Q: How does a binder grip a site where greasy side chains and exposed backbone lie among charged residues? The target is small ribosomal subunit protein uS5 from Chlamydia abortus, and the binder is an 83-residue minibinder.

Target: MTLSKNSHKEDQLEEKVLVVNRCSKVVKGGRKFSFSALILVGDGKGRLGYGFAKANELTDAIRKGGEAARKNLITIESLEGDSIPHEVLVDQDGAQLLLKPAKPGTGIVAGSRIRLILEMAGVKNIVAKSLGSNNPMNQVKAAFKALLSLSSRKDVLTRRKVTHD

Starting binder: DVAELFREAAEIFEELAEKTGSSFFKNIATAFMYFAEQAEAAAKGEDDDDDDDFNFDPDEVEDMEEMAKELLEEAKEYLKKLQ

Co-folded model of the target and the binder:
């Protein structure tokens, strides 16, 4: 293993490990193992991404996961102040996620994995309930699906009514 | 013990992260803290509050220990270069 390849990513994006798994496989010469890493990136201002990678070395899995996450950045344009504009429930392959707006001062009420995602997106006051599957990948996908499905208060009013003014 | 080794590695990588401003090193430190928690839980027989993604097979503990020692040595060398 070597750390000389550890390339810095000093572009205002913070990277955090959501999950690291050790994977082992029986091969001809005995057991061979690898690592998988699910990496979350975000700027705390609505830019958010996740990436998954496997590698034979821990450091490579983390590096590759971070690179994948940075290539798949999204922008959550529907965040309003420190919370979300409306309640949303999504289902992603058995992982269900319910997000509810919360008053200032509530903080993030969520399980640890979902809490990290919401923090990296820049949400400060929210209640989240994880239902169904606890599979980490599906939970992340559910969180992204939920955040992308949000509409601003302004956008909701426009969609519900044909504006006559 | 192996949990103590993982915590030591986490501390050194946290120091690297602080000196370099690197999220990469911080992520490595976080991974070692997670491994330490799993090793402590396995030693106590407690692993009922999260997924079983990290089940330490006894055979794998030795491999993980070797990995941690190698990375710890490299991290200490890198810190020396930063003076």
């Amino acid at each position: 293993m070597t750390l000389s390849k550890n390339s810095h990513k000093e572009d205002q994006l913070e990277e955090k490990v959501l999950v690291v798994n050790r994977c082992s496989k029986v091969v001809k010469g005995g057991r061979k193992f690898s690592f998988s890493a699910l990496i979350l990136v975000g700027d705390g201002k609505g830019r958010l991404g996740y990436g998954f990678a496997k590698a034979n070395e821990l450091t490579d899995a983390i590096r590759k996961g971070g690179e994948a996450a940075r290539k798949n950045l999204i922008t959550i344009e529907s965040l309003e102040g420190d919370s979300i504009p409306h309640e949303v429930l999504v289902d992603q392959d058995g992982a269900q996620l319910l997000l509810k707006p919360a008053k200032p001062g509530t903080g993030i009420v969520a399980g640890s994995r979902i809490r990290l995602i919401l923090e990296m997106a820049g949400v400060k006051n929210i209640v989240a309930k994880s239902l169904g599957s606890n599979n980490p990948m599906n939970q992340v996908k559910a969180a992204f699906k939920a955040l992308l499905s949000l509409s601003s208060r302004k956008d909701v009013l426009t969609r519900r009514k044909v504006t006559h003014d | 013990d192996v949990a103590e080794l993982f915590r030591e590695a986490a501390e050194i990588f946290e120091e690297l992260a602080e000196k370099t401003g690197s999220s990469f090193f911080k992520n490595i430190a976080t991974a070692f803290m997670y491994f330490a928690e799993q090793a402590e839980a396995a030693a106590k027989g407690e692993d009922d509050d999260d997924d079983d993604d990290f089940n330490f097979d006894p055979d794998e503990v030795e491999d993980m220990e070797e990995m941690a020692k190698e990375l710890l040595e490299e991290a200490k060398e890198y810190l020396k270069k930063l003076q």

A: It has to cover the nonpolar surface while finding partners for any polar groups it buries. All structures and effects on binding described here come from computational prediction, not laboratory measurement.

Q: Trial 1 changes the binder's Phe24 to Trp, Phe54 to Met and Asp57 to Glu. Phe24, in helix 2, rests on target Thr59, Ile62 and Arg63. In the loop, Phe54 meets target Val20 and Asn21, while Asp57 has no steady partner. Does binding improve?

A: No, predicted binding is on a par, so the start remains the running best. Trp24 adds target Leu3, Asn6 and a hydrogen bond to Thr59's backbone, but Met54 and Glu57 hold nothing. Gains and losses may cancel.

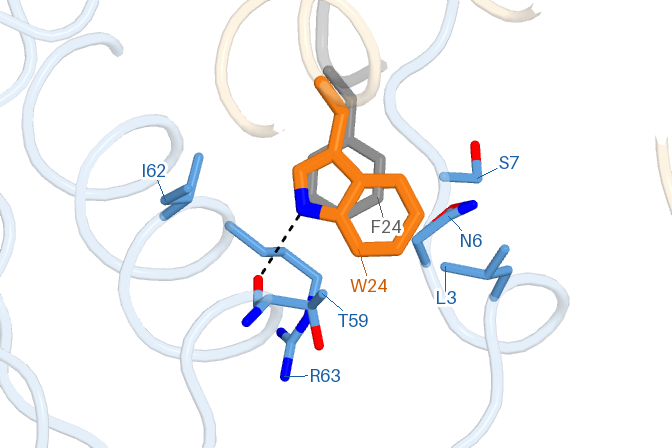
Phe24 to Trp, old side chain gray and new orange, with target residues including Thr59, Ile62 and Arg63 in blue. Each close-up shows one of several predicted models, with close polar atoms joined by dashes; some don't hold up in repeat predictions, and the text doesn't count them.

Q: Trial 2 changes Phe25 to Tyr in helix 2, against target Leu3 and Asn6, and the unengaged loop residue Asp51 to Val. Should we expect improvement?

A: No, expect no meaningful change, and neither is kept. Tyr25 only grazes target Leu3, suggesting that close packing here matters little.

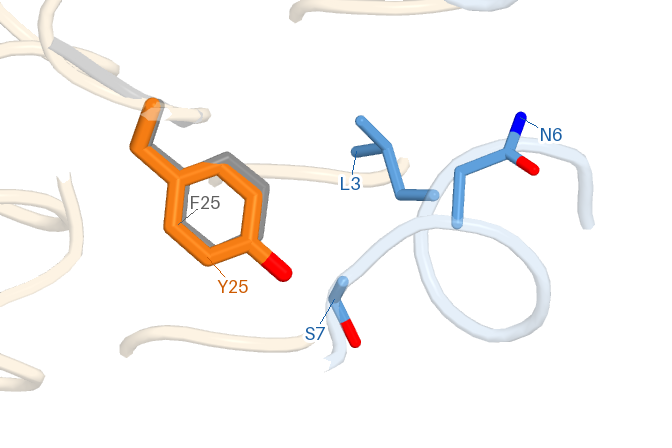
Phe25 to Tyr, with target Leu3, Asn6 and Ser7.

Q: How would you rate trial 3, pairing Phe25 to Tyr with Phe54 to Met, at those same contacts?

A: Most likely neutral, by prediction, and the pair is dropped. Tyr25 hydrogen-bonds to target Leu3's backbone, and Met54's backbone to target Arg22. These bonds may merely replace bonds to water.

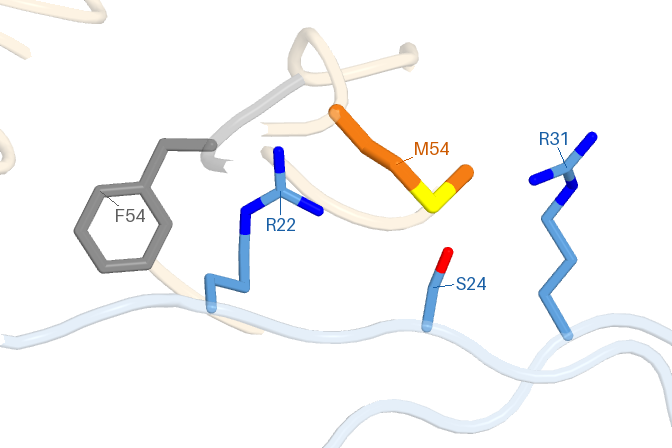
Phe54 to Met, with target Arg22, Ser24 and Arg31.

Q: Trial 4 makes Phe13 to Tyr, Ser22 to Met and Glu60 to Asp. Phe13 in helix 1 touches target Leu3, and loop Ser22 brushes target Asn6 and Glu10. Glu60 in helix 3 forms salt bridges with target Arg22 and Arg31 and a hydrogen bond with Ser24. Would this help engagement?

A: No, it is predicted to hinder, and is discarded. No reliable placement emerges. The shorter Asp may fall short of its partners, though any of the three could be responsible.

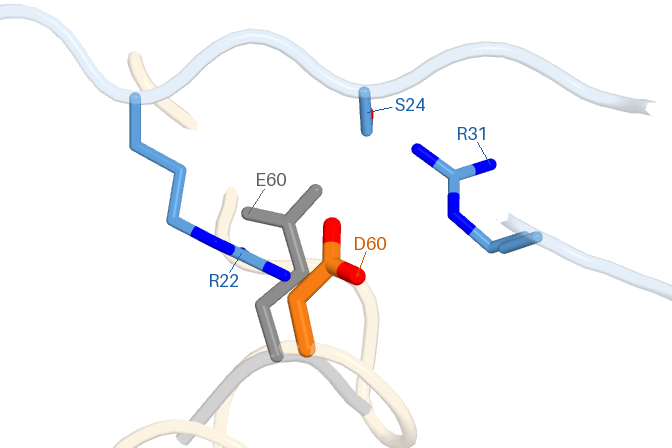
Glu60 to Asp, overlaid on the earlier pose, with target Arg22, Ser24 and Arg31.

Q: Trial 5 makes Ser23 to Tyr and Lys26 to Ser in helix 2. Ser23 touches target Glu15, and Lys26 has no lasting contact. Does this beat the running best?

A: Yes, predicted binding improves, and both carry forward. Tyr23 lies across target Glu14 and Glu15, Ser26 stays free, and binder Asp59 gains a salt bridge to target Arg31. The ring plausibly covers more surface, but neither substitution is tested alone.

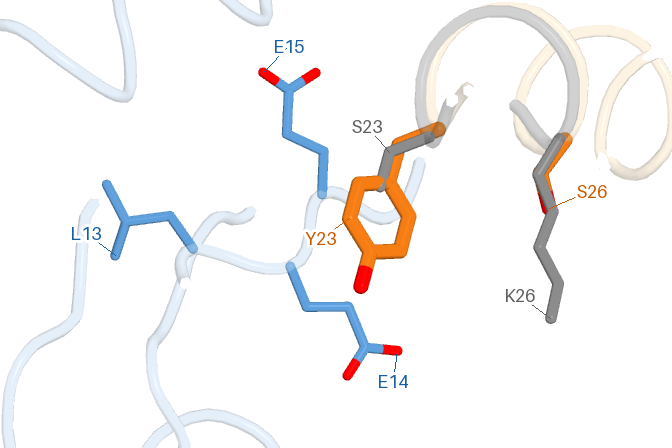
Ser23 to Tyr and Lys26 to Ser, with target Leu13, Glu14 and Glu15.

Q: Trial 6 changes Asn27 to Ile in helix 2. Asn27 sits against target Lys16 and Val17, hydrogen-bonding to Val17's backbone. Should we expect a gain?

A: No, expect a large decline, so Asn stays. The binder finds no convincing pose. Ile's side chain cannot hydrogen-bond, probably leaving that strand's backbone unsatisfied.

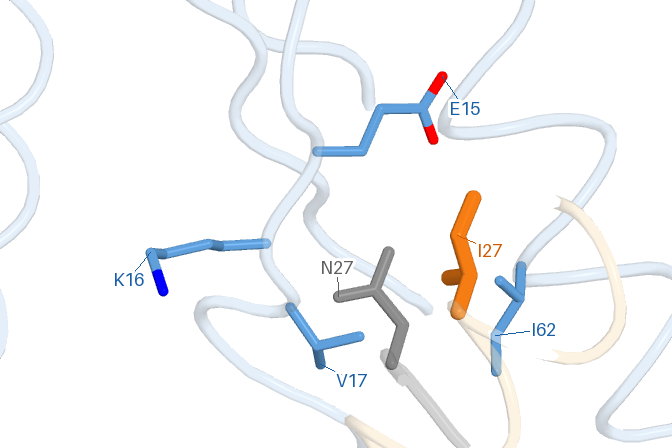
Asn27 to Ile, with target Lys16, Val17 and Ile62.

Q: How does trial 7 rate, Phe24 to Met, where the ring now contacts target Asn6, Thr59, Ile62 and Arg63?

A: Harmful, the prediction says, so Phe stays. Met24 retains only target Ile62 and Arg63, and binder Met67 and Leu71 lose target Leu58 and Thr59. Since Trp is tolerated in trial 1, this spot seems to prefer a broad aromatic face.

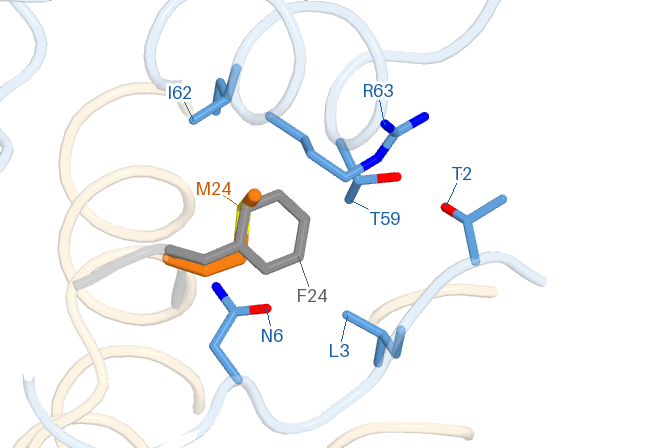
Phe24 to Met, with target Asn6, Thr59, Ile62 and Arg63.

Q: Trial 8 makes Phe54 to Arg and Leu71 to Phe. Phe54 now skims target Val20 and Arg22, and Leu71 in helix 3 leans on target Thr59. Would that help?

A: No, it is expected to hinder engagement severely, and both are dropped. Without a dependable pose the cause is uncertain: Arg54 might repel target Arg22, or Phe71 might crowd the target helix.

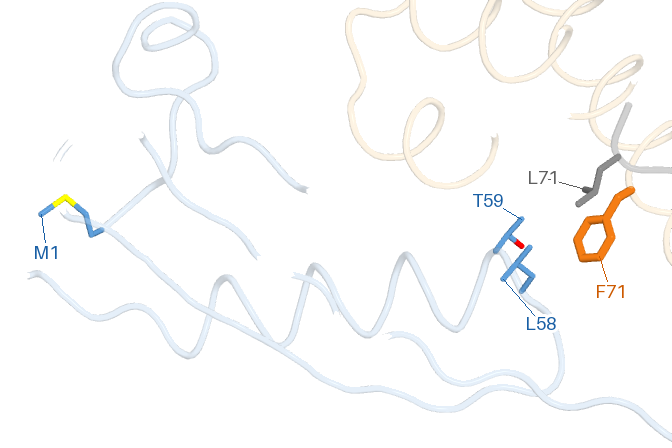
Leu71 to Phe, with target Met1, Leu58 and Thr59.

Q: Trial 9 changes Tyr34 to Gln, at a helix 2 position without steady contacts, and the lightly engaged Phe54 to Met. Is binding better than in the running best?

A: Yes, modelled binding improves, and both are kept. Gln34 hydrogen-bonds to the backbone of target Leu18 and Val20, while Met54 just brushes target Arg22. An amide can both donate and accept, which may suit exposed strand backbone, although no trial isolates Gln34.

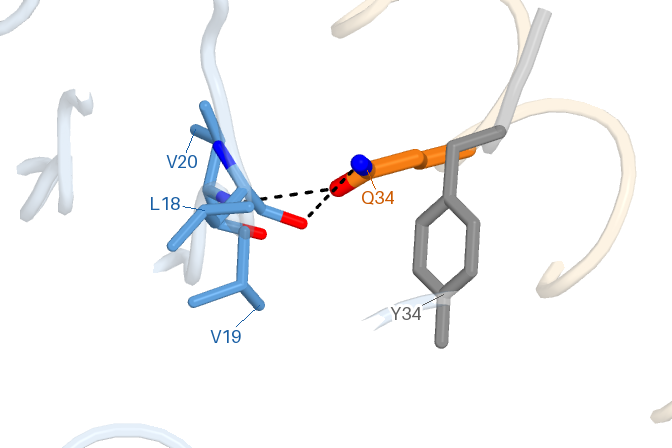
Tyr34 to Gln, with target Leu18, Val19 and Val20.

Q: If trial 10 introduces Asp50 to Gly, at a loop position with no stable partner, should the binder improve?

A: No, expect little change, and Asp stays. Gly50 does not engage the target either.

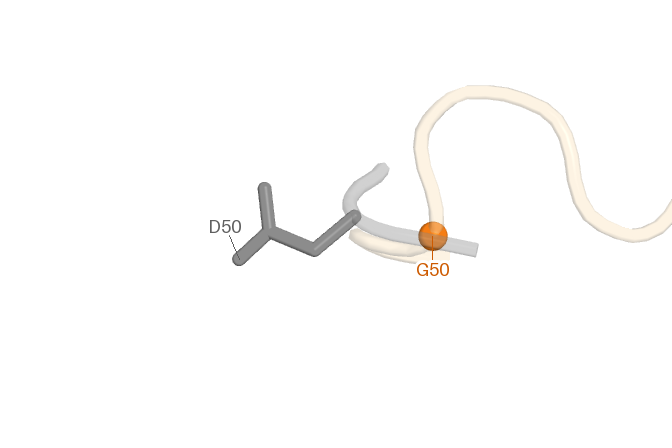
Asp50 to Gly, with no target residue near enough to draw.

Q: Trial 11 combines Phe13 to Tyr, Ser22 to Gly and Asn27 to Ala. Phe13 touches target Leu3, Ser22 grazes target Ser7, and Asn27 meets target Lys16, Val17 and Ile62, with its backbone bond intact. Your rating?

A: Very harmful in the prediction, and none is kept. The binder shifts, Tyr13 and Gly22 hold nothing, and Ala27 only skims the target. Losing the bond to target Val17 is a likely cause, consistent with trial 6.

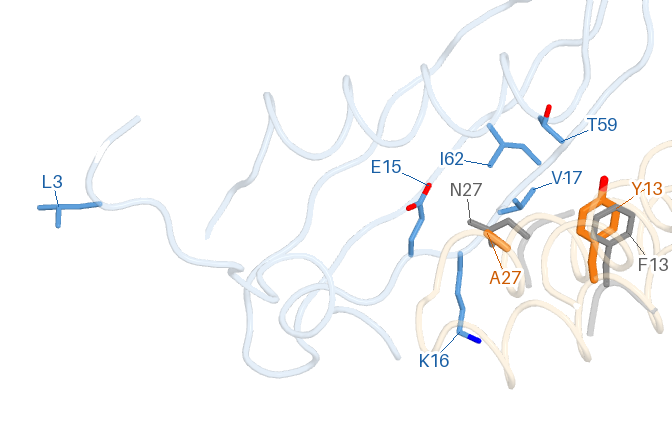
Asn27 to Ala and Phe13 to Tyr, with target Leu3, Glu15, Val17 and Ile62.

Q: Trial 12 pairs Asn27 to Leu with Thr30 to Lys, both at helix 2 positions touching target Val17. Would engagement benefit?

A: No, predicted engagement falls sharply, with no trustworthy pose, and the pair is discarded. Lys30 may contribute, but every variant lacking Asn27 fares much worse, which points to its amide.

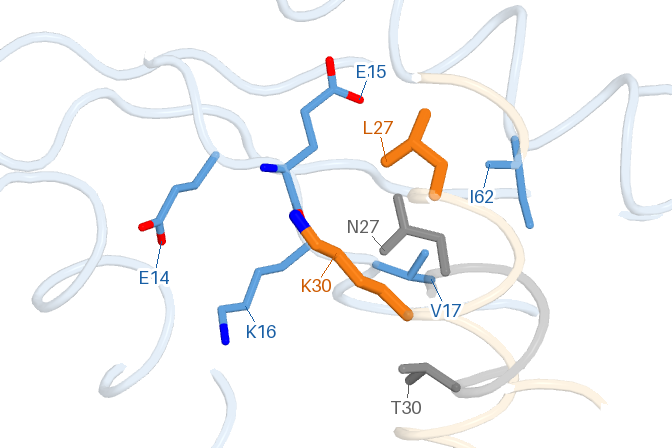
Asn27 to Leu and Thr30 to Lys, with target Glu15, Lys16 and Val17.

Q: Trial 13 changes Asp63 to Met in helix 3. Asp63 has a salt bridge with target Arg22 and touches target Phe33. Does binding improve?

A: Yes, computed binding improves, giving a new running best. Met63 gives up the bridge and nestles against target Phe33 and Phe35. A flexible nonpolar chain probably suits those rings better than a carboxylate does.

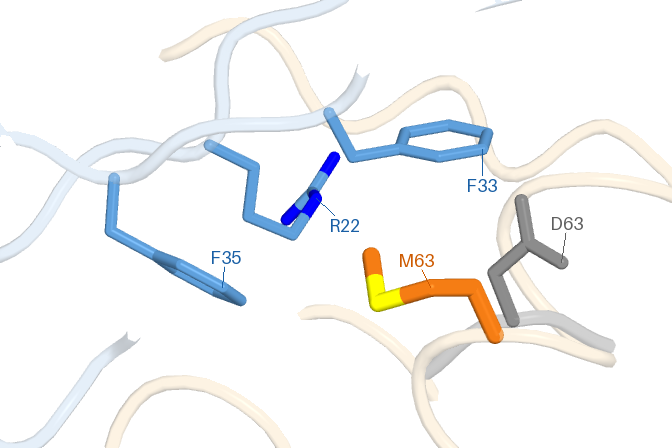
Asp63 to Met, with target Arg22, Phe33 and Phe35.

Q: Trial 14 makes Phe13 to Trp and, in helix 3, Asp59 to Glu and Glu70 to Arg. Phe13 touches target Leu3, Asp59 hardly reaches target Arg31 and Phe33, and Glu70 is unpaired. What should we expect?

A: Improvement is expected, and all three carry forward. Glu59 lies against both target residues and forms a salt bridge with Arg31, Arg70 pairs with target Glu57, and Trp13 has no steady contact. Longer reach and matched charges may explain it, though the credit cannot be divided.

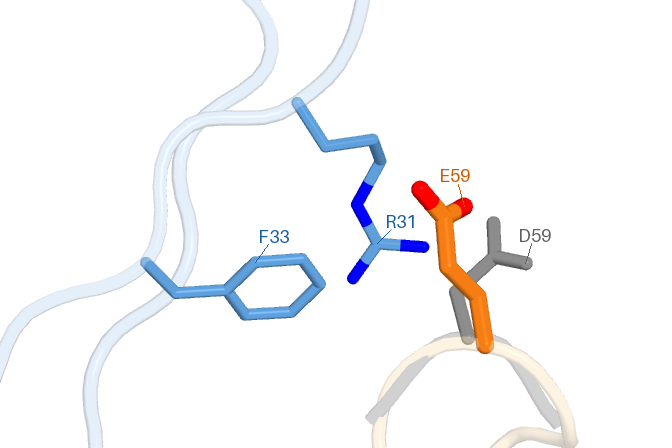
Asp59 to Glu, with target Arg31 and Phe33.

Q: How would you rate trial 15, Glu18 to Arg in helix 1 with Asp50 to Gly, neither position engaging the target?

A: Neutral, as modelled, and neither is adopted. The new residues also lack steady contacts.

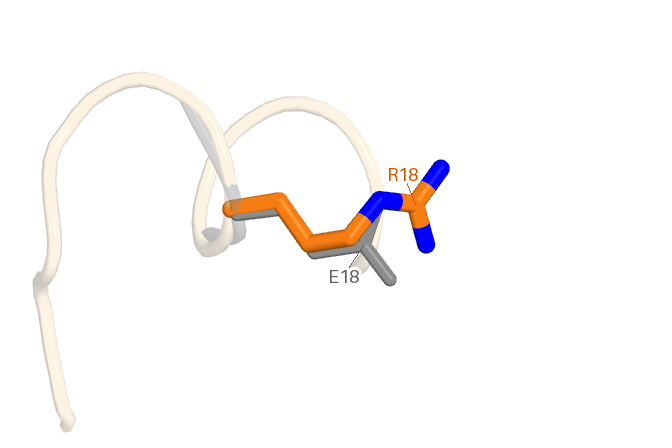
Glu18 to Arg, with no target residue close enough to show.

Q: Trial 16 joins Glu18 to Arg with Asp53 to Val in the loop and Lys69 to Arg in helix 3. Only Asp53 reaches the target, faintly, at Arg22. Would these help?

A: No, predicted engagement seems unaffected, and the running best stands. None of the replacements holds the target, which probably explains it.

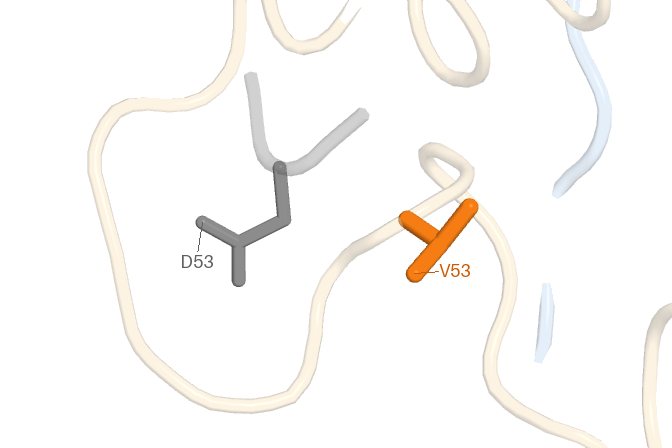
Asp53 to Val, with no target residue within drawing range.

Q: Trial 17 changes Glu14 to Tyr in helix 1 and Asn55 to Val in the loop, both lacking target partners. Is binding better?

A: No, it is predicted to be level, and neither is kept. Tyr14 stays free and Val55 grazes target Arg22. Binder Gln38 gains a hydrogen bond to that arginine, without evident benefit.

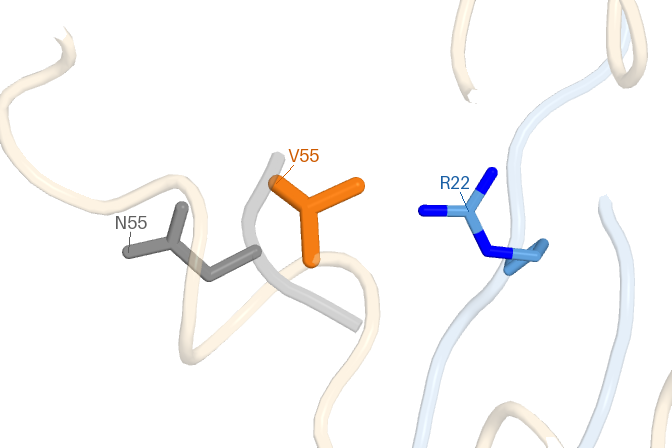
Asn55 to Val, with target Arg22.

Q: Trial 18 makes Ile28 to Ala and Phe35 to Arg in helix 2. Ile28 touches target Thr59, and binder Phe35 sits among target Val20, Phe35 and Leu58. Should we expect improvement?

A: No, expect a steep decline, and both are rejected. No credible pose remains. Burying a charge in that greasy patch is probably costly, and Ala28 may leave a gap.

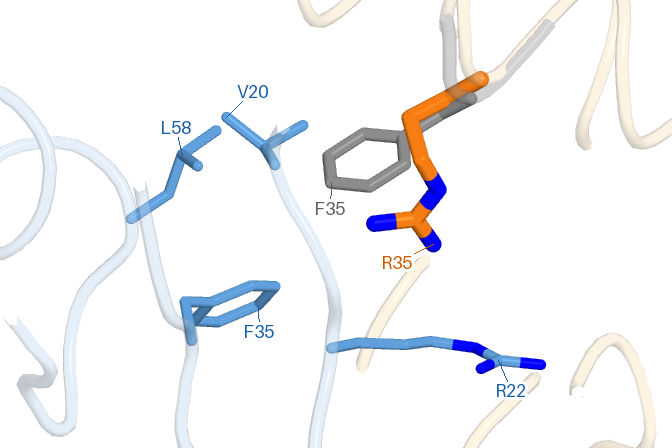
Phe35 to Arg, overlaid on the earlier pose, with target Val20, Arg22, Phe35 and Leu58.

Q: Which design is best overall?

A: The one from trial 14, predicted to bind far better than the start, with a confidently modelled interface. Its new residues are Trp13, Tyr23, Ser26, Gln34, Met54, Glu59, Met63 and Arg70.

Final binder: DVAELFREAAEIWEELAEKTGSYFFSNIATAFMQFAEQAEAAAKGEDDDDDDDMNFDPEEVEMMEEMAKRLLEEAKEYLKKLQ

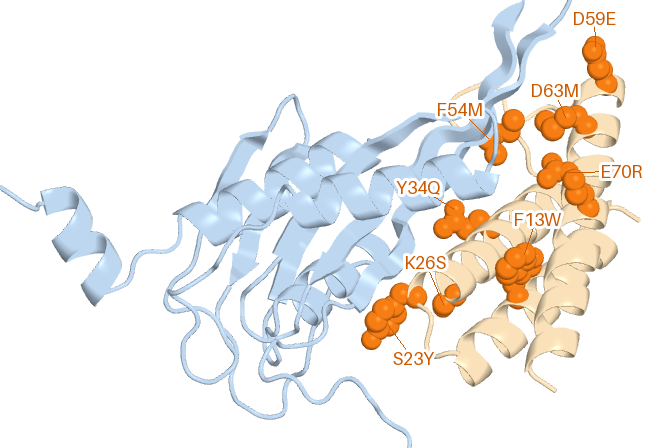
The final complex, target pale blue and binder pale orange, with substituted side chains as orange spheres.

Q: What does this target want from a binder?

A: The predictions favor a nonpolar core from helices 2 and 3. Binder Phe24, preferably aromatic, joins Ile28, Phe32 and Leu71 on the target helix bearing Leu58 and Thr59. Binder Ala31, Phe35, Met63, Met64 and Met67 cover the patch formed by target Val20, Phe33, Phe35 and Leu58.

Beside that core, they favor amides at binder positions 27 and 34 facing strand backbone, with the firmest evidence for Asn27. At the rim, the favored design lays Tyr23 over target Glu14 and Glu15, offers acids at 57, 59 and 60 to the target's Arg22 and Arg31 patch, and sets Arg70 against target Glu57.

They argue against removing the amide at 27 or the ring at 24 and, less certainly, against Arg at 35 or 54, a shorter side chain at 28 or 60, or extra bulk at 71. Substitutions that stay clear of the target offer little predicted gain.